# Redesigning a minibinder for phosphoribosyl-AMP cyclohydrolase

Our target is phosphoribosyl-AMP cyclohydrolase from Pseudomonadota.

Target sequence: MSAKDIWLNKVKWTDDGLVPVIAQDATNGTVLMFAWMNREALKLTSESGEAVYWSRSRKKLWHKGEESGHVQKVKEIRLDCDEDVVLLKVEQIGGIACHTGRNHCFFQKLEKGNWLVVEPILKDPAEIYKK

Starting binder: GRELLDELMRLLAEMEAEEDDGEDDEAEDAALNMGEQTKSYLEQIENGDLSPEQRARQMAYYEQWAEAAIRLTRMVIERKRRREMMRRLLQ

Predicted complex (target, then binder):
């Protein structure tokens, strides 16, 4: 095992080899999204300075924003007190972290038993993914 | 409301029937996720305990969202078909 990779062992990976990840806007503190990383995703994130997640549905690495150019440039990688959650502080290129065209993914608010949309679509998803 | 969802579901099925060449993973995932999300959201609006004003506002948000999903899905379908046509021309 390379000494350069020992730090990955501090993370308390799940039985499936994953860690939950919170991405937060480094400037304004907004929680942008929640996702998962495996060991390789976290290593690539550290090495490249851009967020790479693990897609559970596709069972492969997911370089966030690679298609749109809306990558997440990493400013800090933090580990929580129980060592089983990673916090990324990122610059969200393009200002849109959510595939719906919203700044962040936490756009439904519970009010009196209903999940109400409370965040606007800022950019058409078709424009986001247009090459 | 329901007409937009029906159109979106038809387009998503059409998109999934096209060959998956790995070129639009994020866009395709976005389209599929918005399909599930808008379906769930419309069901909540129709069945939820909302005031008439809140229901109207939430319906407008749903329609904007569903239309965005439709535009994205159509774009993905067109790009998949364009890539297939280009592959045929290069034979």
């Amino acid at each position: 095992m390379s000494a350069k990779d020992i730090w990955l062992n501090k993370v308390k990976w799940t039985d499936d080899g994953l860690v939950p990840v919170i991405a937060q806007d480094a400037t304004n503190g907004t929680v942008l999204m929640f996702a998962w990383m495996n060991r390789e995703a976290l290593k690539l994130t550290s090495e490249s300075g851009e967020a790479v997640y693990w897609s559970r549905s596709r069972k492969k690495l997911w370089h966030k924003g690679e298609e749109s150019g809306h990558v997440q440039k990493v400013k800090e990688i933090r580990l929580d007190c129980d060592e089983d959650v990673v916090l990324l502080k990122v610059e969200q290129i393009g200002g849109i972290a959510c595939h719906t065209g919203r700044n962040h993914c936490f756009f439904q608010k519970l009010e009196k038993g209903n999940w109400l949309v409370v965040e606007p679509i800022l950019k058409d998803p078709a424009e986001i993914y247009k090459k | 409301g329901r007409e937009l969802l029906d159109e979106l579901m038809r387009l998503l099925a059409e998109m999934e029937a096209e060959e998956d060449d790995g070129e639009d993973d994020e866009a395709e995932d976005a389209a599929l996720n918005m399909g599930e999300q808008t379906k769930s959201y419309l069901e909540q609006i129709e069945n939820g305990d909302l005031s008439p004003e809140q229901r109207a506002r939430q319906m407008a948000y749903y329609e904007q969202w569903a239309e965005a999903a439709i535009r994205l899905t159509r774009m993905v379908i067109e790009r998949k078909r364009r890539r297939e046509m280009m592959r045929r021309l290069l034979q």

Every structure and outcome here is a computed prediction, and nothing has been measured.

## 1. Q58T and R71K

We begin in the binder's helix 3 with Q58T and R71K, and the variant ranks worse than its parent, the starting design. Lysine keeps arginine's salt bridge to target D124. The shorter threonine, however, only grazes target L116 and loses glutamine's hydrogen bond to the backbone of target V117. Lost reach is a plausible cause, though the substitutions aren't tested separately.

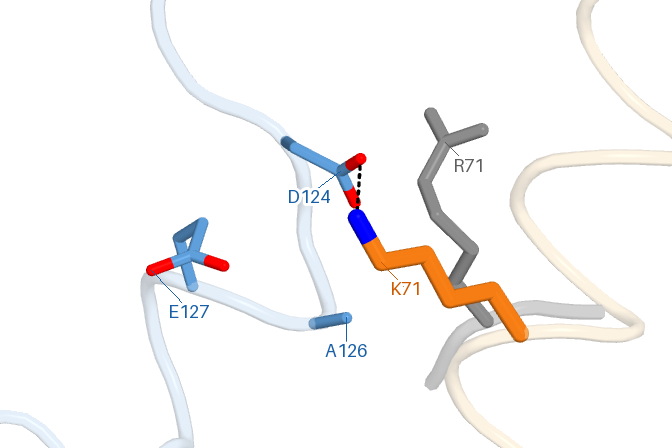
R71K near target D124, A126 and E127, with the old side chain gray, the new one orange and target residues blue. Each close-up shows one of several predicted models, with close polar atoms joined by dashes; the discussion ignores those that don't recur across predictions.

## 2. M75Q

Further along that helix, M75Q scores level with the parent and isn't kept. Methionine lies against target A126, Y129 and K130. Glutamine retains only A126 but hydrogen-bonds to its backbone, apparently an even trade.

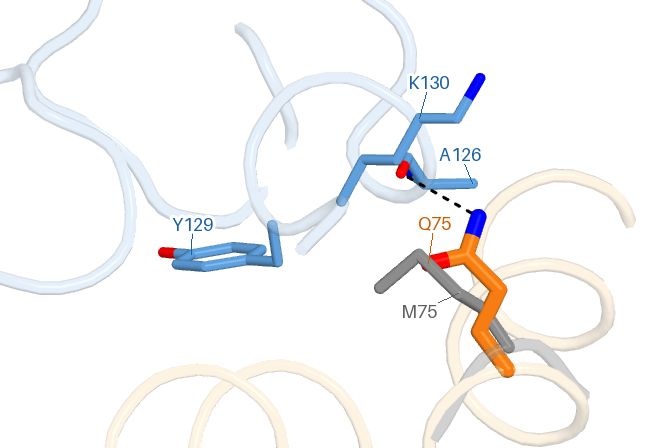
M75Q beside target A126, Y129 and K130.

## 3. Q58F

Q58F comes out behind in the prediction. The ring still rests on target L116, but glutamine's link to target V117 is gone. Perhaps a rigid aromatic cannot follow this strand as a flexible chain can.

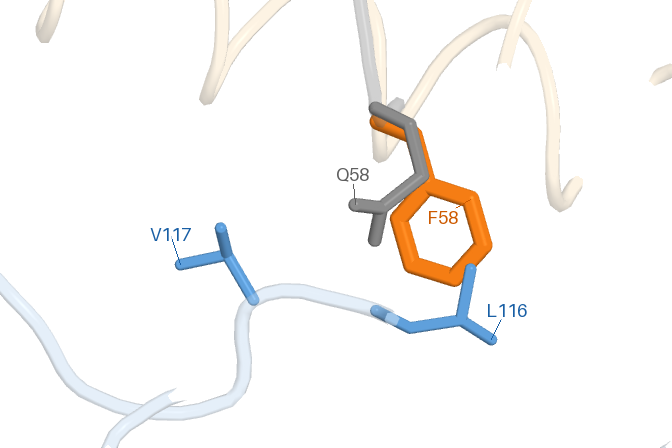
Q58F with target L116 and V117.

## 4. W65E and M75Q

Now we pair W65E with M75Q, and the variant scores above the parent and replaces it. In helix 3, tryptophan covers target T100, F107 and V117. Glutamate keeps T100 and forms a salt bridge with target R102, while binder Q75 hydrogen-bonds to the target backbone at A126 and Y129. Since M75Q alone makes little difference, the new charge pair probably helps, though the substitutions may cooperate.

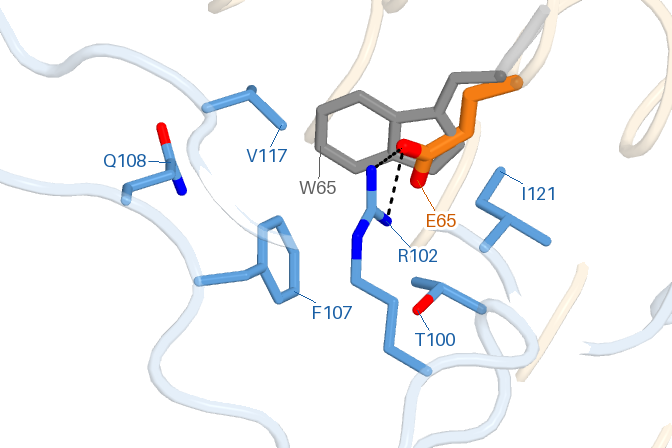
W65E among target T100, R102, F107 and V117.

## 5. L72F

With L72F, also in helix 3, the design ranks far worse than the new parent. Leucine nestles against target P125, A126 and Y129. Phenylalanine loses A126, and nearby binder Q75 loses its bond to target Y129, suggesting that the ring is too bulky here.

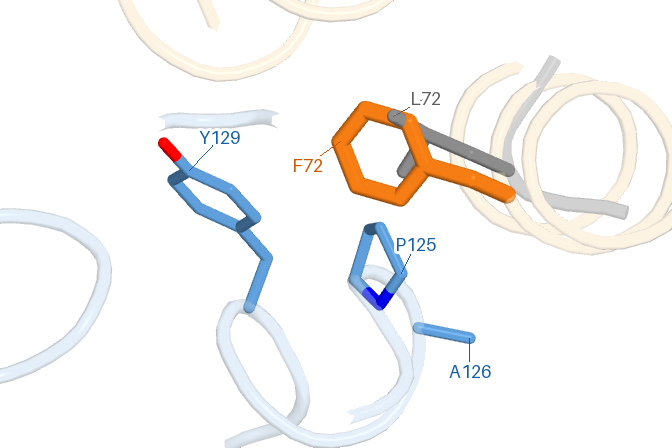
L72F facing target P125, A126 and Y129.

## 6. A27G

Over in helix 2, A27G makes the design far less likely to bind, by the model. Alanine sits against target Y129, and its backbone hydrogen-bonds to target E67. Glycine loses that bond and scarcely reaches the tyrosine. Its flexibility may also loosen the start of the helix.

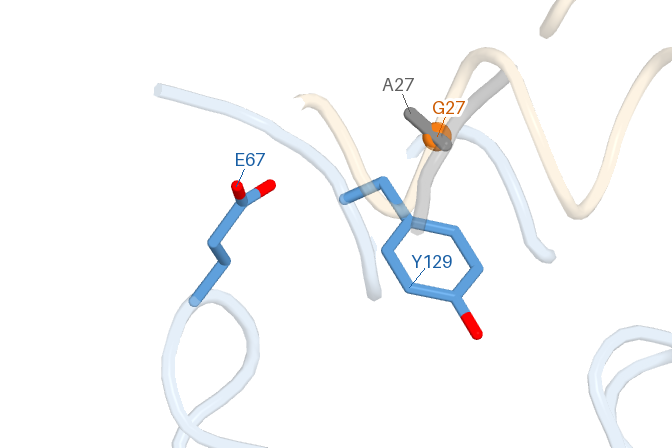
A27G next to target E67 and Y129.

## 7. N33D and G48N

Together, N33D and G48N come out ahead in the prediction, and both carry forward. In helix 2, aspartate preserves asparagine's packing and hydrogen bond with target H99, and its charge may suit the histidine. In the following loop, asparagine hydrogen-bonds to target N114, which glycine only brushes. Either substitution could account for the gain.

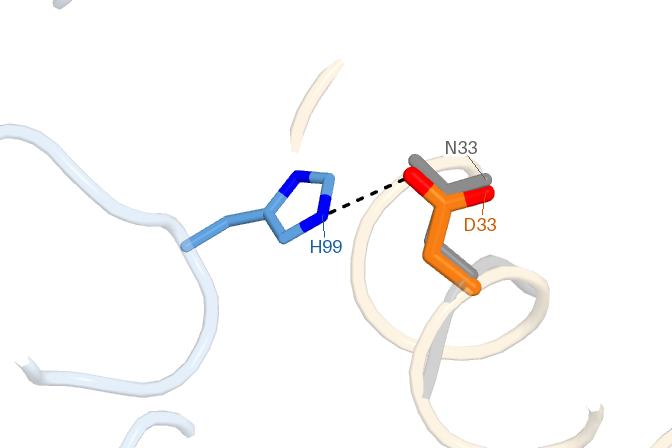
N33D alongside target H99.

## 8. E26M and D33N

Combining E26M with the reversal D33N scores far below the parent. Look at what binder E26 does early in helix 2: it hydrogen-bonds to target W62 and to the target backbone at G65, E66 and E67. Methionine keeps much of the packing but none of those bonds. Binder N33 also loses the bond to target H99, so the cost may be shared.

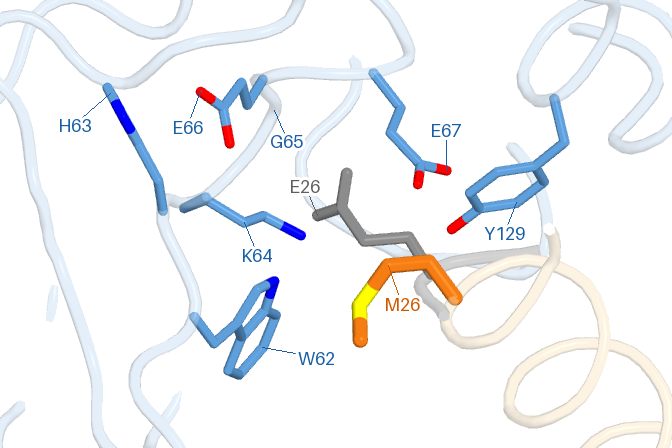
E26M amid target W62, G65, E66, E67 and Y129.

## 9. D25K and Q75M

Next come D25K and Q75M, which rank far worse. In helix 2, aspartate forms salt bridges with target R58 and K60, and lysine gives up both, bringing positive charge to a positive patch. Methionine, meanwhile, drops glutamine's bonds to the target backbone. Given variant 2, the charge reversal is the likelier cause.

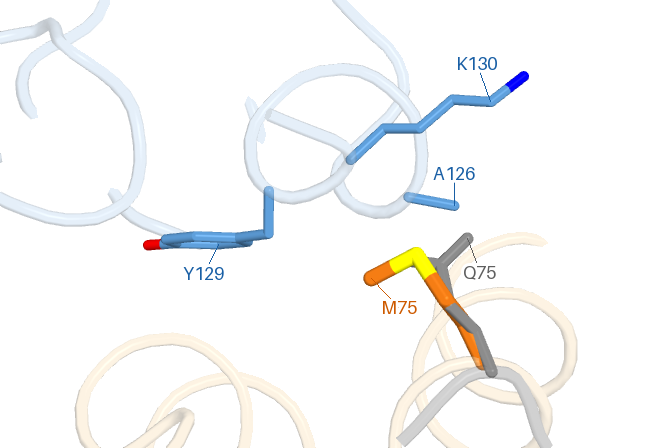
Q75M near target A126, Y129 and K130.

## 10. M85A

M85A leaves the ranking essentially unchanged, and the parent stays. This position lies late in helix 3, where neither side chain makes lasting contact with the target.

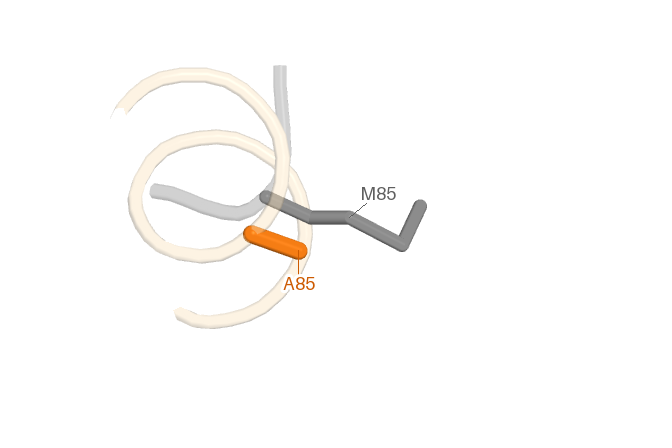
M85A, with no target residue near enough to draw.

## 11. Q37N

Q37N, in helix 2, is more likely to bind, by the model, and becomes the parent. The side chain shortens by one carbon, yet both amides merely skim target T100 and F107, and binder Y61 loses contact with target E119. The contacts don't explain this gain.

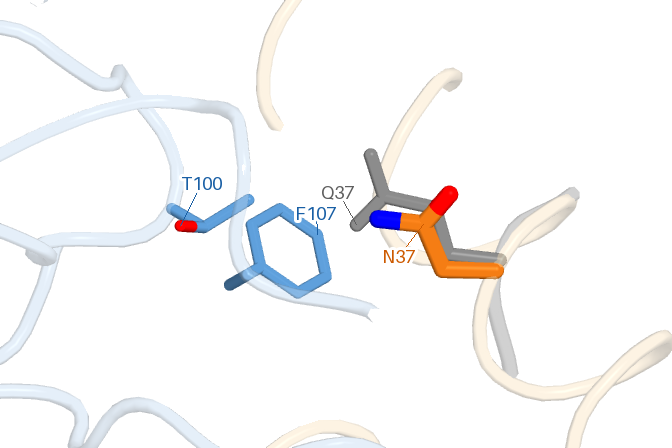
Q37N beside target T100 and F107.

## 12. E23Q and E65L

The pair E23Q and E65L falls far behind in the prediction. Binder loop position 23 keeps its backbone bond to target K131. Leucine at 65, though, loses both the salt bridge to target R102 and the contact with target I121. That points toward position 65, although each substitution removes a negative charge.

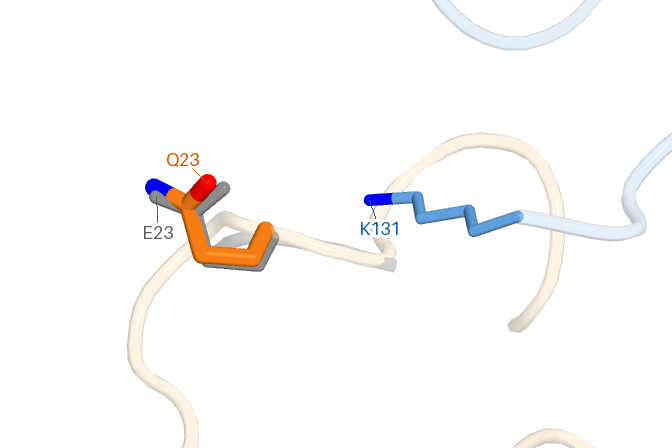
E23Q with target K131.

## 13. E26R and L72F

Put E26R with L72F, and the variant scores far below the parent. Arginine gains a salt bridge to target E66 but abandons glutamate's hydrogen-bond network, while phenylalanine again loses target A126. Because L72F is so costly alone, we can't tell how much arginine adds to the damage.

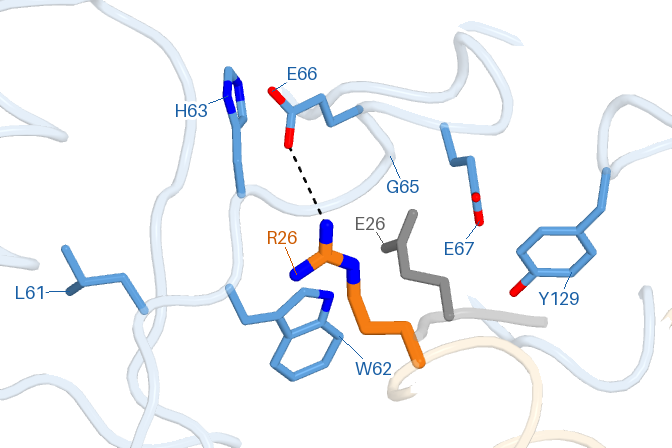
E26R among target W62, G65, E66 and E67.

## 14. D20S and Q75R

D20S with Q75R ranks worse. Serine removes the binder loop's salt bridge to target R58. Arginine finds a charged partner in target E127 but loses glutamine's bond to the backbone of target Y129. Either loss could matter, and a new salt bridge evidently doesn't guarantee a gain.

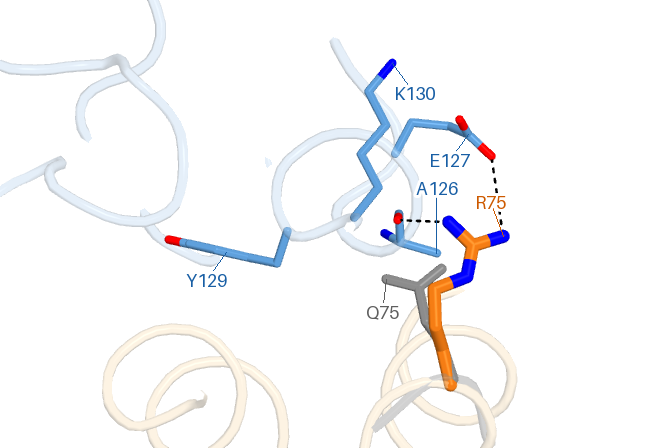
Q75R near target A126, E127, Y129 and K130.

## 15. Y41F

Y41F, in helix 2, is less likely to bind, by the model. Without its hydroxyl, the ring stays on target V117 and adds target F107 and Q108, while binder E65 slips off target I121. The hydroxyl has no hydrogen bond to the target in the parent, so the contacts offer no clear explanation.

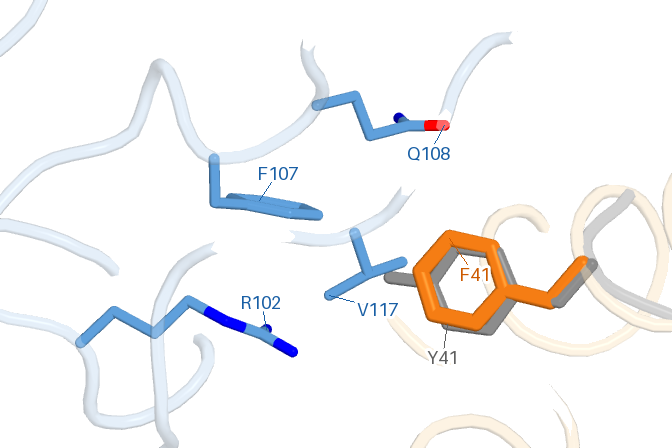
Y41F with target R102, F107, Q108 and V117.

## 16. E26V and A27R

The neighboring substitutions E26V and A27R score below the parent. Valine cannot make glutamate's side-chain hydrogen bonds. Arginine reaches the target backbone at Y129 and K131, but alanine's backbone bond to target E67 disappears. The new bonds may compensate only in part.

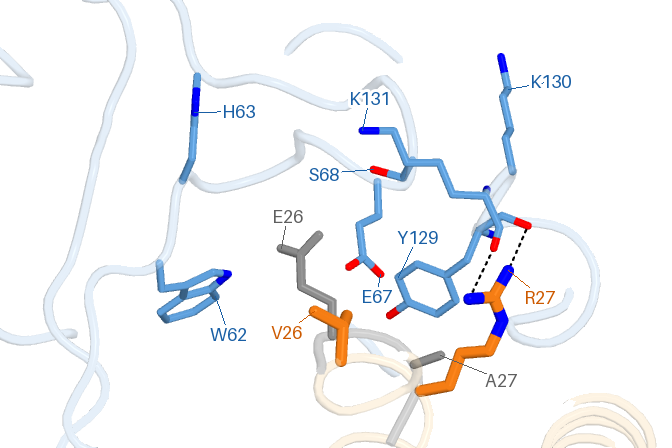
E26V and A27R amid target W62, E67, Y129 and K131.

## 17. L72I

L72I comes out about even and isn't adopted. Like leucine, isoleucine touches target P125, A126 and Y129. Compare phenylalanine, and the inference is that size matters more here than where the chain branches.

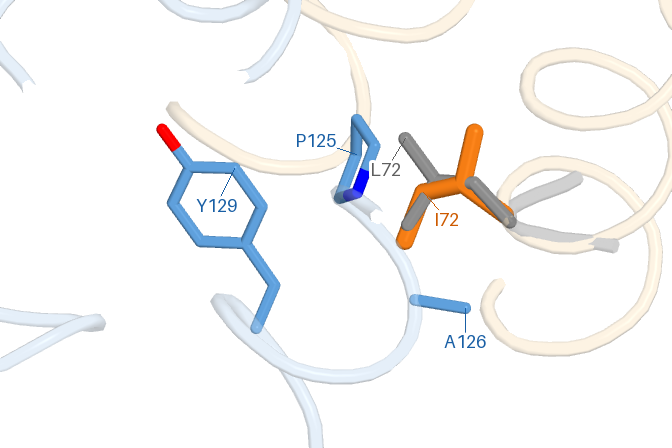
L72I facing target P125, A126 and Y129.

## 18. Q58M

Q58M ranks alongside the parent, so glutamine stays. Methionine loses the hydrogen bond to target V117 yet still lies against both that residue and target L116. Recall that threonine and phenylalanine lose touch with the valine altogether. Reaching it may therefore matter more than bonding to it.

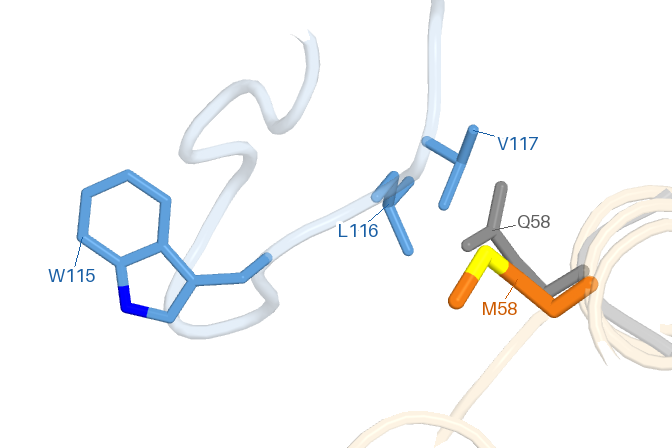
Q58M along target W115, L116 and V117.

## 19. A27F

A27F comes out behind in the prediction. The ring spreads across target E67, S68, I128 and Y129, but the backbone bond to E67 goes, and binder E26 loses contact with target G65. Extra bulk probably disturbs how the helix end is seated.

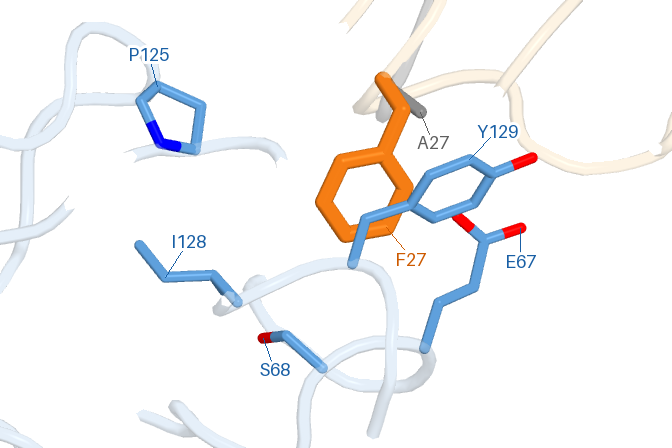
A27F among target E67, S68, I128 and Y129.

## What this target wants from a binder

The best design is variant 11, which carries N33D, Q37N, G48N, W65E and M75Q and ranks far better than the start, with a confidently predicted interface.

Final binder: GRELLDELMRLLAEMEAEEDDGEDDEAEDAALDMGENTKSYLEQIENNDLSPEQRARQMAYYEQEAEAAIRLTRQVIERKRRREMMRRLLQ

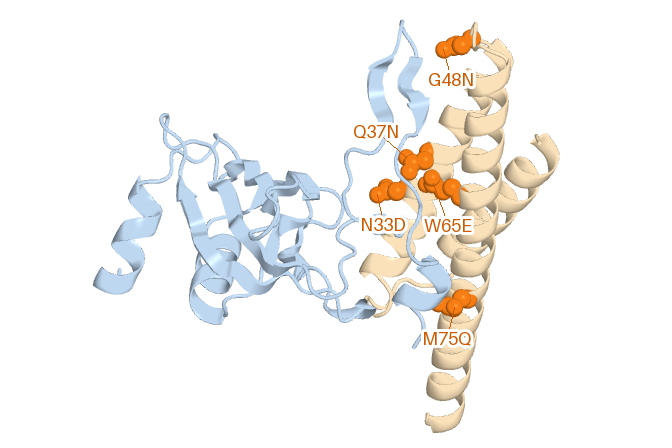
The final complex, with the target pale blue, the binder pale orange and side chains that differ from the start as orange spheres.

The predictions favor an acidic stretch around the start of helix 2. Binder D20, D25, E28 and D29 pair with target R58, and binder E26 hydrogen-bonds to target W62 and the target backbone from G65 to E67. At binder position 27, alanine fares best among the residues tried.

Along helix 3, they favor a long, flexible side chain at 58, glutamate at 65 opposite target R102, and leucine or isoleucine at 72. Glutamine serves at 75, though it brings no gain alone. Elsewhere in the binder, they prefer Y41 and N37, for unclear reasons, and the combination of D33 and N48, which hydrogen-bond to target H99 and N114.

What should we avoid? The model disfavors glycine at binder position 27, phenylalanine at 27, 41, 58 or 72, and the paired substitutions that strip away interface acids. Here, side chains of fitting size and charge appear to count for more than added hydrophobic bulk.